Engineer: The binder covers a patch of strands and loops on a VWFC domain-containing protein from Mytilus, where basic, acidic and uncharged side chains lie close together.

The target is: MIATVILPLNPPLSLDCVYKGRVITNGTDYVSTGDCIKCRCSKGVMNCCSIGIRITSKPDDCKVVPDGPCSQKAVLIADETKPCPGGIGAVGR

The starting antibody Fv is: VH: EVQLQQSGAELVRPGALVKLSCKASGFTITSRFMHWVKQRPEQGLEWIGRILPSIDLIIYDPKFQGKASITADTSSNTAYLQLSSLTSEDTAVYYCARRGGPPGPLGLGYWGQGTSVTVSS VL: DIQMTQSPASLSVSVGETVTITCRASENIDYDLAWYQQKQGKSPQLLVYAADELADGVPSRFSGSGSGTQYSLKINSLQSEDFGNYYCQHYDDDSPWTFGGGTKLEIK

In silico complex, binder last:
Amino acid sequence: MIATVILPLNPPLSLDCVYKGRVITNGTDYVSTGDCIKCRCSKGVMNCCSIGIRITSKPDDCKVVPDGPCSQKAVLIADETKPCPGGIGAVGR
Amino acid sequence: EVQLQQSGAELVRPGALVKLSCKASGFTITSRFMHWVKQRPEQGLEWIGRILPSIDLIIYDPKFQGKASITADTSSNTAYLQLSSLTSEDTAVYYCARRGGPPGPLGLGYWGQGTSVTVSS
Amino acid sequence: DIQMTQSPASLSVSVGETVTITCRASENIDYDLAWYQQKQGKSPQLLVYAADELADGVPSRFSGSGSGTQYSLKINSLQSEDFGNYYCQHYDDDSPWTFGGGTKLEIK
């Protein structure tokens, strides 16, 4: 009887992570486009990197426009449907 | 070697008009924004506007609409700033400037020496 | 229209000290920020662009940082040639550019 109901003395604690009130499953990635980060939950620890690129240099006849919520791209001022042909510098966020 | 050579100092009367020049060497202004910046004595910097000659695109700060007229002459490789209806508020040093080269910084990496304009009765 | 609030308006410090100047934008400018140095009687010179990229030839004792609406310029181990005026600036391809009010950096 007692042997059939023996509970572990120290049951495993959850190794999931919490980020801004959201539960992230252990061993999974989490992406926030609002914060522009990608995180991995490993055994209760969130390891985060910024995502996306930003333009740091371009020709004057090009302009910077959004490329999704976390990135930028360069297009021709004269025709914004065409990509900037070159001379672009970019870095990670 | 990129250089921006500005015209000489101006002493002018209220209500008059002045045209300042900025001659570029070491590059052609055709595909480059040429910027103008104002600095009153003991004051900060104020961006006036810019021109991209290749497509005749001119952008002004609203505070300078009707005061400033920016033009360029690609055959002489020179940008111009015209100021009209001058008052004492227009007494300042005026700079022309350009962004760094491609690829280059998005800020103003090259500046002229400045032109002093003094408006006095 | 984006407004740039720069502080302090002036600083009096000694050679060898570390200085931080701050700049606040009225809305998110997403790293579109430059810093300039202007010495008495001279044209401004670009120090930093894209919030944290040093312009060519700028000593490594200068550094830019920040994101969103809050940005800073830090000068480590201040040298005698670093005294002068400093300006932050928001730049944009589609709208007017704006400068901060400036910071005068003086020797104590």

Analyst: Every structure and binding effect here is a computational prediction, not a laboratory measurement. Numbering is sequential along each chain. Binder residues carry HC or LC, for heavy or light chain, and the rest are the target's.

Engineer: HC G104 grazes T56, S57 and K58. LC A50 makes a backbone hydrogen bond to R54 and rests on T56. LC D93 forms a salt bridge with K58, leans on K63 and hydrogen-bonds to V64's backbone. Which way does affinity move with HC G104L plus LC A50Y/D93N?

Analyst: Sharply downward, in the prediction, and no reliable complex emerges. Crowding at two small positions or the lost charge beside K58 could be responsible.

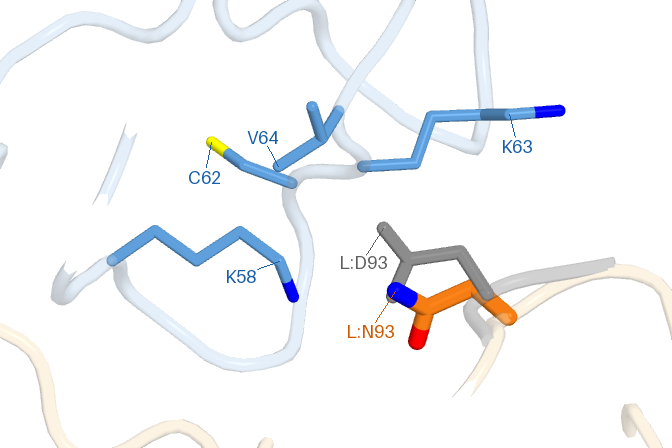
LC D93N is overlaid on the earlier pose near K58, K63 and V64, with the old side chain gray, the new one orange and target residues blue. Dashes in these pictures mark polar contacts in a single prediction; a bond that most other predictions lack is treated as absent in the text.

Engineer: HC R99 sits near the similarly charged K58, LC Y49 lies against T56, and LC D93 pairs with K58. Would I regret ordering HC R99N plus LC Y49E/D93E?

Analyst: Probably; predicted binding is far worse, with no trustworthy pose. Any relief from removing a positive charge near K58 seems outweighed, perhaps by losing the aromatic ring over T56.

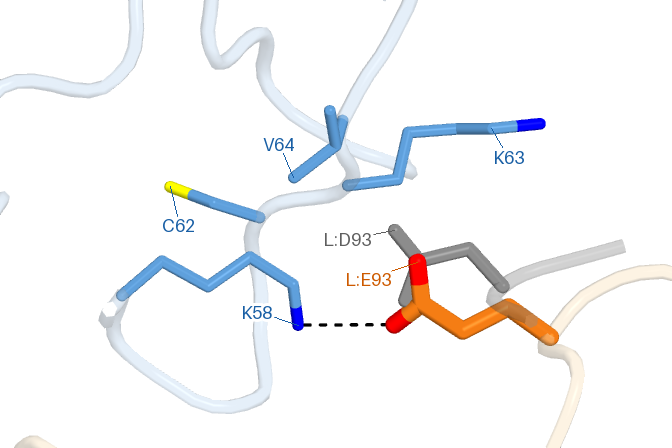
LC D93E is shown with K58, K63 and V64.

Engineer: HC I55 just brushes I77, and LC Y49 covers T56. Keep, cut or indifferent on HC I55Y plus LC Y49K?

Analyst: Cut; modelled binding worsens, and the pose is uncertain. Designs with either charge at LC 49 now fare poorly, hinting that T56 prefers an uncharged partner, though the new HC tyrosine may also fit badly.

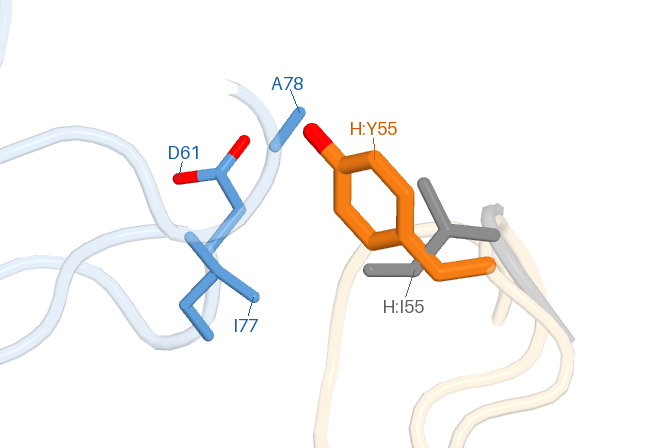
HC I55Y is shown with D61, I77 and A78.

Engineer: LC D52 makes a salt bridge with R54, and LC D93 touches K58, K63 and V64. Does LC D52S/D93E enhance binding?

Analyst: No, predicted binding is about unchanged, so we stay with the start. The serine hardly reaches R54, while the glutamate retains only the K58 salt bridge. The R54 pairing looks dispensable here, and LC D93E seems unlikely to explain the earlier loss by itself.

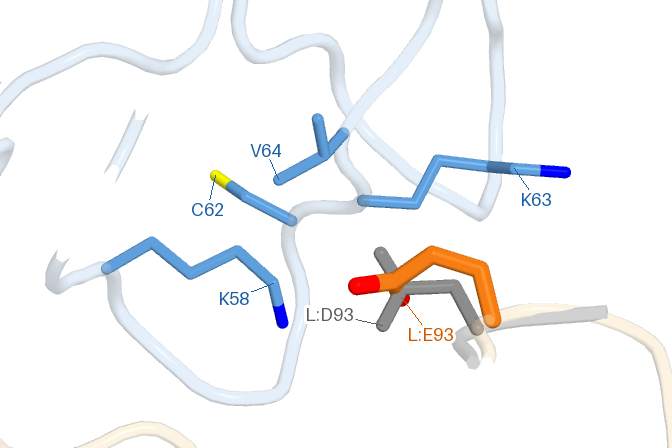
LC D93E appears beside K58, C62, K63 and V64.

Engineer: HC S31 skims D60 and D61, HC G104 skims T56 through K58, and LC A50 meets R54 and T56. Is HC S31K/G104E plus LC A50H going to bind worse?

Analyst: Yes, much worse by prediction, with no dependable pose. The new charges look complementary to their neighbours, but HC 104 and LC 50 are again enlarged together, so I suspect a lack of room.

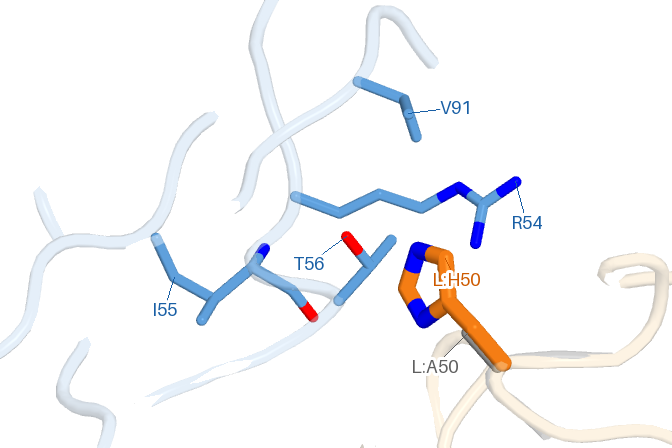
LC A50H is overlaid on the earlier pose near R54, I55 and T56.

Engineer: HC R99 lies near K58, and HC P102 has no lasting target contact. Could you say whether HC R99A/P102D is favourable?

Analyst: It is predicted to be strongly unfavourable, and the binder finds no convincing placement. The arginine may contribute despite its charge, or the proline may hold CDR-H3 in shape.

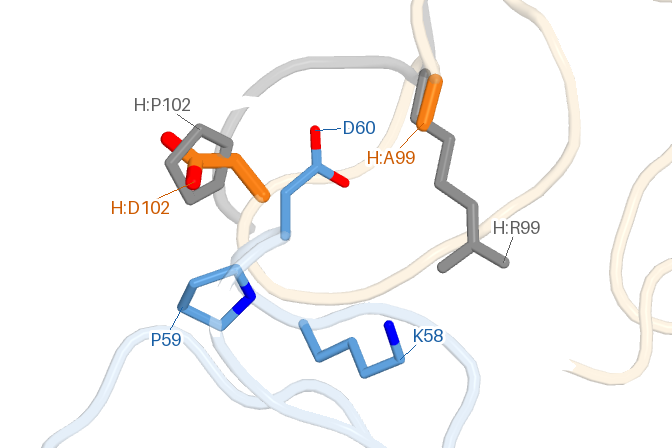
HC R99A/P102D is overlaid on the earlier pose beside K58, P59 and D60.

Engineer: HC F33 contacts D60 and I77, with a backbone hydrogen bond to D60. HC P102 makes no steady contact, and HC L106 lies along T56, S57 and K58. Where does affinity go with HC F33W/P102Y/L106G?

Analyst: Computed affinity goes down, and the pose is unresolved. Glycine removes the side chain covering that stretch, a plausible cost, though the two large rings could also interfere.

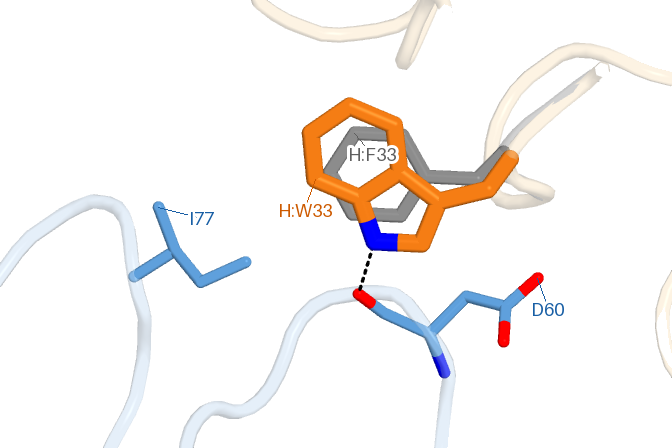
HC F33W is shown with D60 and I77.

Engineer: HC F33 rests against D60 and I77, and LC D52 pairs with R54. Is HC F33Y plus LC D52E an order I'd regret?

Analyst: Not really; expected binding is about level, and the start remains the working design. Both conservative replacements reproduce the old contacts, which probably explains the tie.

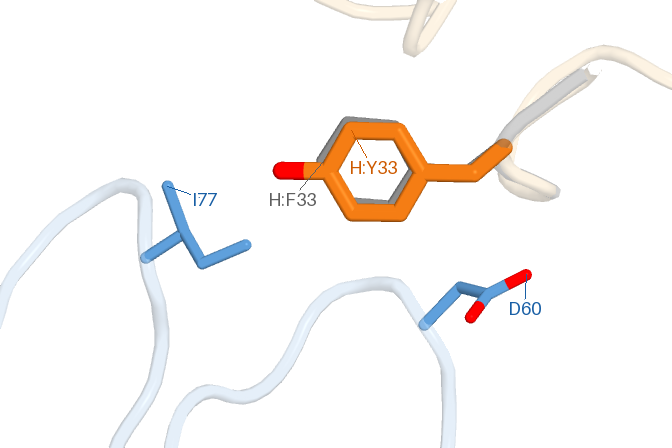
HC F33Y is shown with D60 and I77.

Engineer: LC Y31 lies against R54, and LC D93 sits between K58 and K63. What's your call on LC Y31K/D93R?

Analyst: Cut; predicted binding falls steeply, leaving no credible pose. Both replacements bring positive charge toward basic target residues, so repulsion is the likely cause.

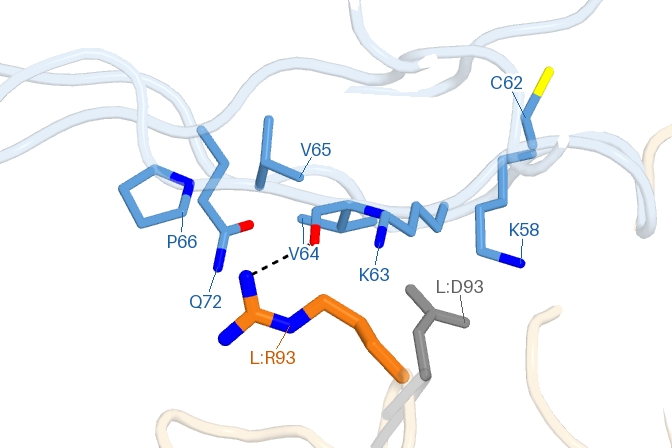
LC D93R is shown with K58, K63, V64 and Q72.

Engineer: HC R99 neighbours K58, HC L106 spans T56 through K58, and LC Y49 contacts T56. Does HC R99S/L106F plus LC Y49L improve binding?

Analyst: No, it greatly reduces modelled binding, and no pose can be trusted. Keeping the T56 partners hydrophobic isn't sufficient in this combination. Their shape may matter, or losing the arginine may dominate.

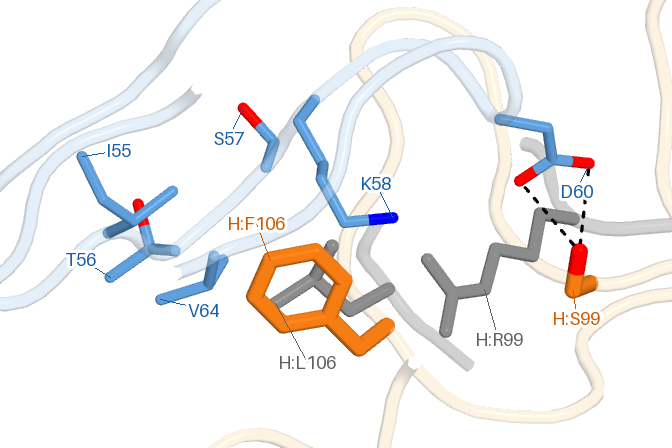
HC L106F/R99S is shown with T56, S57, K58 and D60.

Engineer: HC T30, HC S54 and LC D32 all lack steady target contacts. Will HC T30I/S54K plus LC D32L bind worse?

Analyst: No, it is predicted to bind better, and becomes the working design. HC K54 forms a salt bridge with D61, LC L32 meets V64, and HC I30 makes no lasting contact. LC D30 gains contact with Q72, including a backbone hydrogen bond, while LC D93 lets go of K63 and V64. The added charge pair and hydrophobic contact may both help.

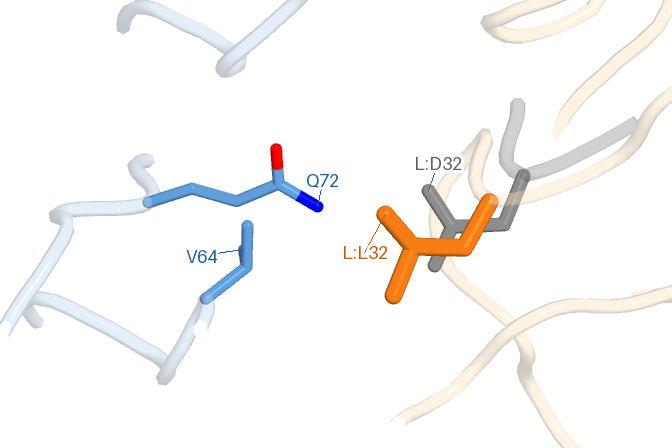
LC D32L is shown with V64 and Q72.

Engineer: HC F33 touches D60 and I77, while HC I55 only grazes I77. Is HC F33I/I55L a favourable change to that design?

Analyst: Yes, the prediction is favourable, and both replacements carry forward. HC I33 keeps the D60 contacts but leaves I77, and HC L55 settles against I77 and A78. LC D93 recovers K63 and V64, while LC L32 loosens from V64. Removing the ring may let leucine cover the hydrophobic patch better, but neither replacement is tested alone.

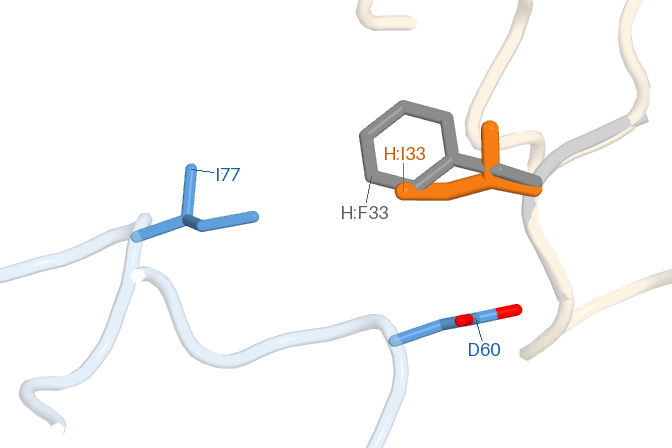
HC F33I is shown with D60 and I77.

Engineer: HC P105 brushes T56, and LC E53 now rests on it. Which direction does affinity take with HC P105I plus LC E53I?

Analyst: Upward, as modelled, so this is the new working design. LC I53 still contacts T56, and HC I105 only skims T56 and S57. Elsewhere, HC G104 gains a backbone-to-backbone hydrogen bond with K58, HC L106 reaches the target's I55, and HC L52 meets D60. Releasing the proline may let CDR-H3 settle closer, and isoleucine may suit the methyl group of T56.

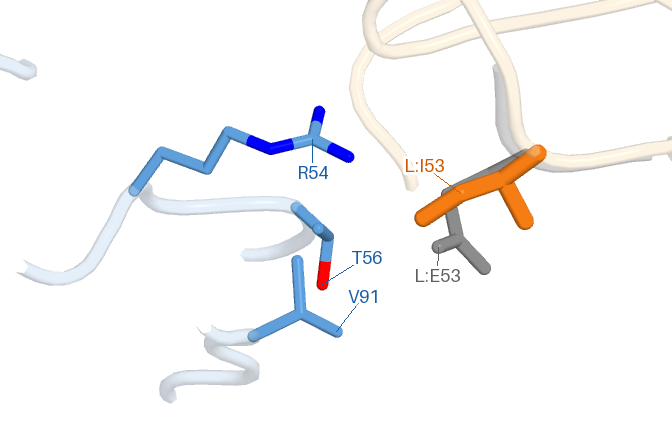
LC E53I is shown with R54, T56 and V91.

Engineer: LC Y31 now lies against R54 and R93, and LC L32 lightly touches V64 and Q72. Would I regret LC Y31R/L32I?

Analyst: Probably; expected binding is worse, so the working design stands. The arginine hydrogen-bonds to R93's backbone but presses its charge against R54, and the isoleucine only grazes Q72. HC R99 loses a salt bridge it has acquired with D60, HC L106 leaves the target's I55, and LC D30 loses its backbone bond to Q72. Repulsion at LC 31 would fit the earlier lysine result too.

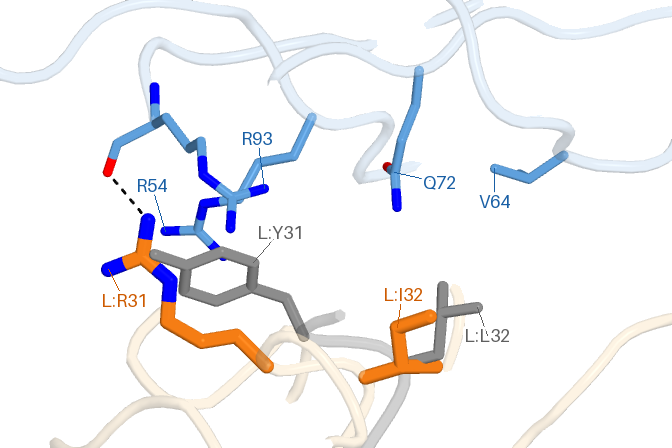
LC Y31R/L32I is shown with R54, V64, Q72 and R93.

Engineer: HC I33 holds D60, HC R99 leans on K58 and pairs with D60, and HC I105 skims T56 and S57. Keep, cut or indifferent on HC I33F/R99A/I105P?

Analyst: Cut; predicted binding drops a long way, without a reliable pose. This reverses two replacements from improved designs and removes a salt bridge. Every design lacking HC R99 does far worse, though each has other changes too.

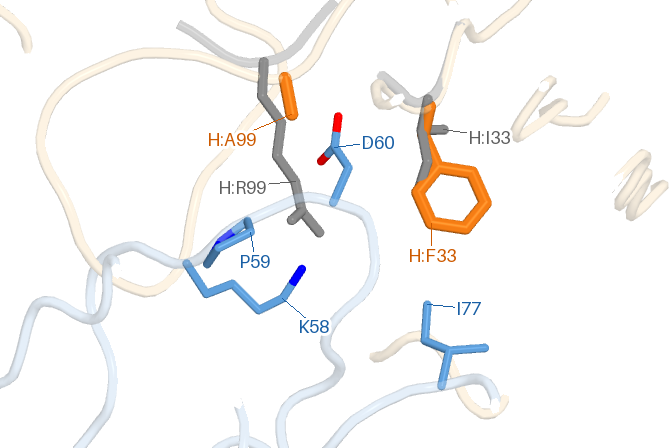
HC R99A/I33F is overlaid on the earlier pose near K58, P59, D60 and I77.

Engineer: Which design comes out best overall?

Analyst: The one carrying HC T30I/F33I/S54K/I55L/P105I and LC D32L/E53I. Its predicted binding is far better than the start's, with moderate confidence in the interface.

Its sequence is: VH: EVQLQQSGAELVRPGALVKLSCKASGFTIISRIMHWVKQRPEQGLEWIGRILPKLDLIIYDPKFQGKASITADTSSNTAYLQLSSLTSEDTAVYYCARRGGPPGILGLGYWGQGTSVTVSS VL: DIQMTQSPASLSVSVGETVTITCRASENIDYLLAWYQQKQGKSPQLLVYAADILADGVPSRFSGSGSGTQYSLKINSLQSEDFGNYYCQHYDDDSPWTFGGGTKLEIK

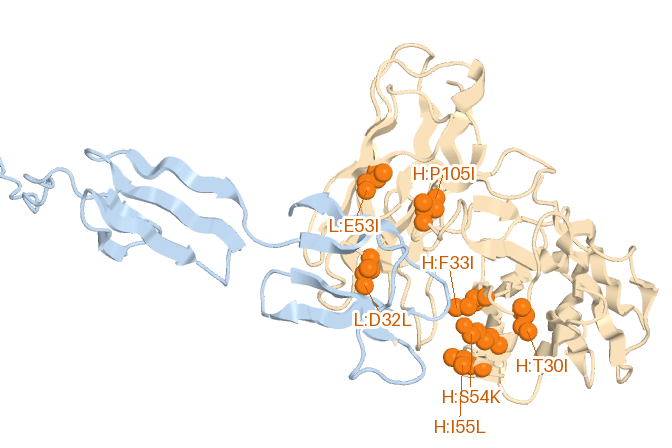
The whole final complex shows the target in pale blue and the binder in pale orange, with orange spheres for side chains that differ from the start.

Engineer: So what does this target want from a binder?

Analyst: The predictions favor charges matched to each region. HC R32, HC R99 and HC K54 supply positive partners for D60 and D61. LC D93, LC D94 and LC D30 supply acids for K58, K63 and R93, while LC D52 beside R54 appears more forgiving.

They also favor uncharged cover along R54 through K58, from LC Y31, LC Y49, LC I53 and HC L106, with small residues at HC 104 and LC 50 where the backbone hydrogen-bonds to the target. Aliphatic side chains suit HC 33 beside D60 and HC 55 beside I77 and A78.

They argue against positive charge at LC 31 or LC 93, bulk at the two small positions, and replacing HC R99, HC P102, HC L106 or LC Y49. Because the replacements come in groups, each of these preferences remains an inference.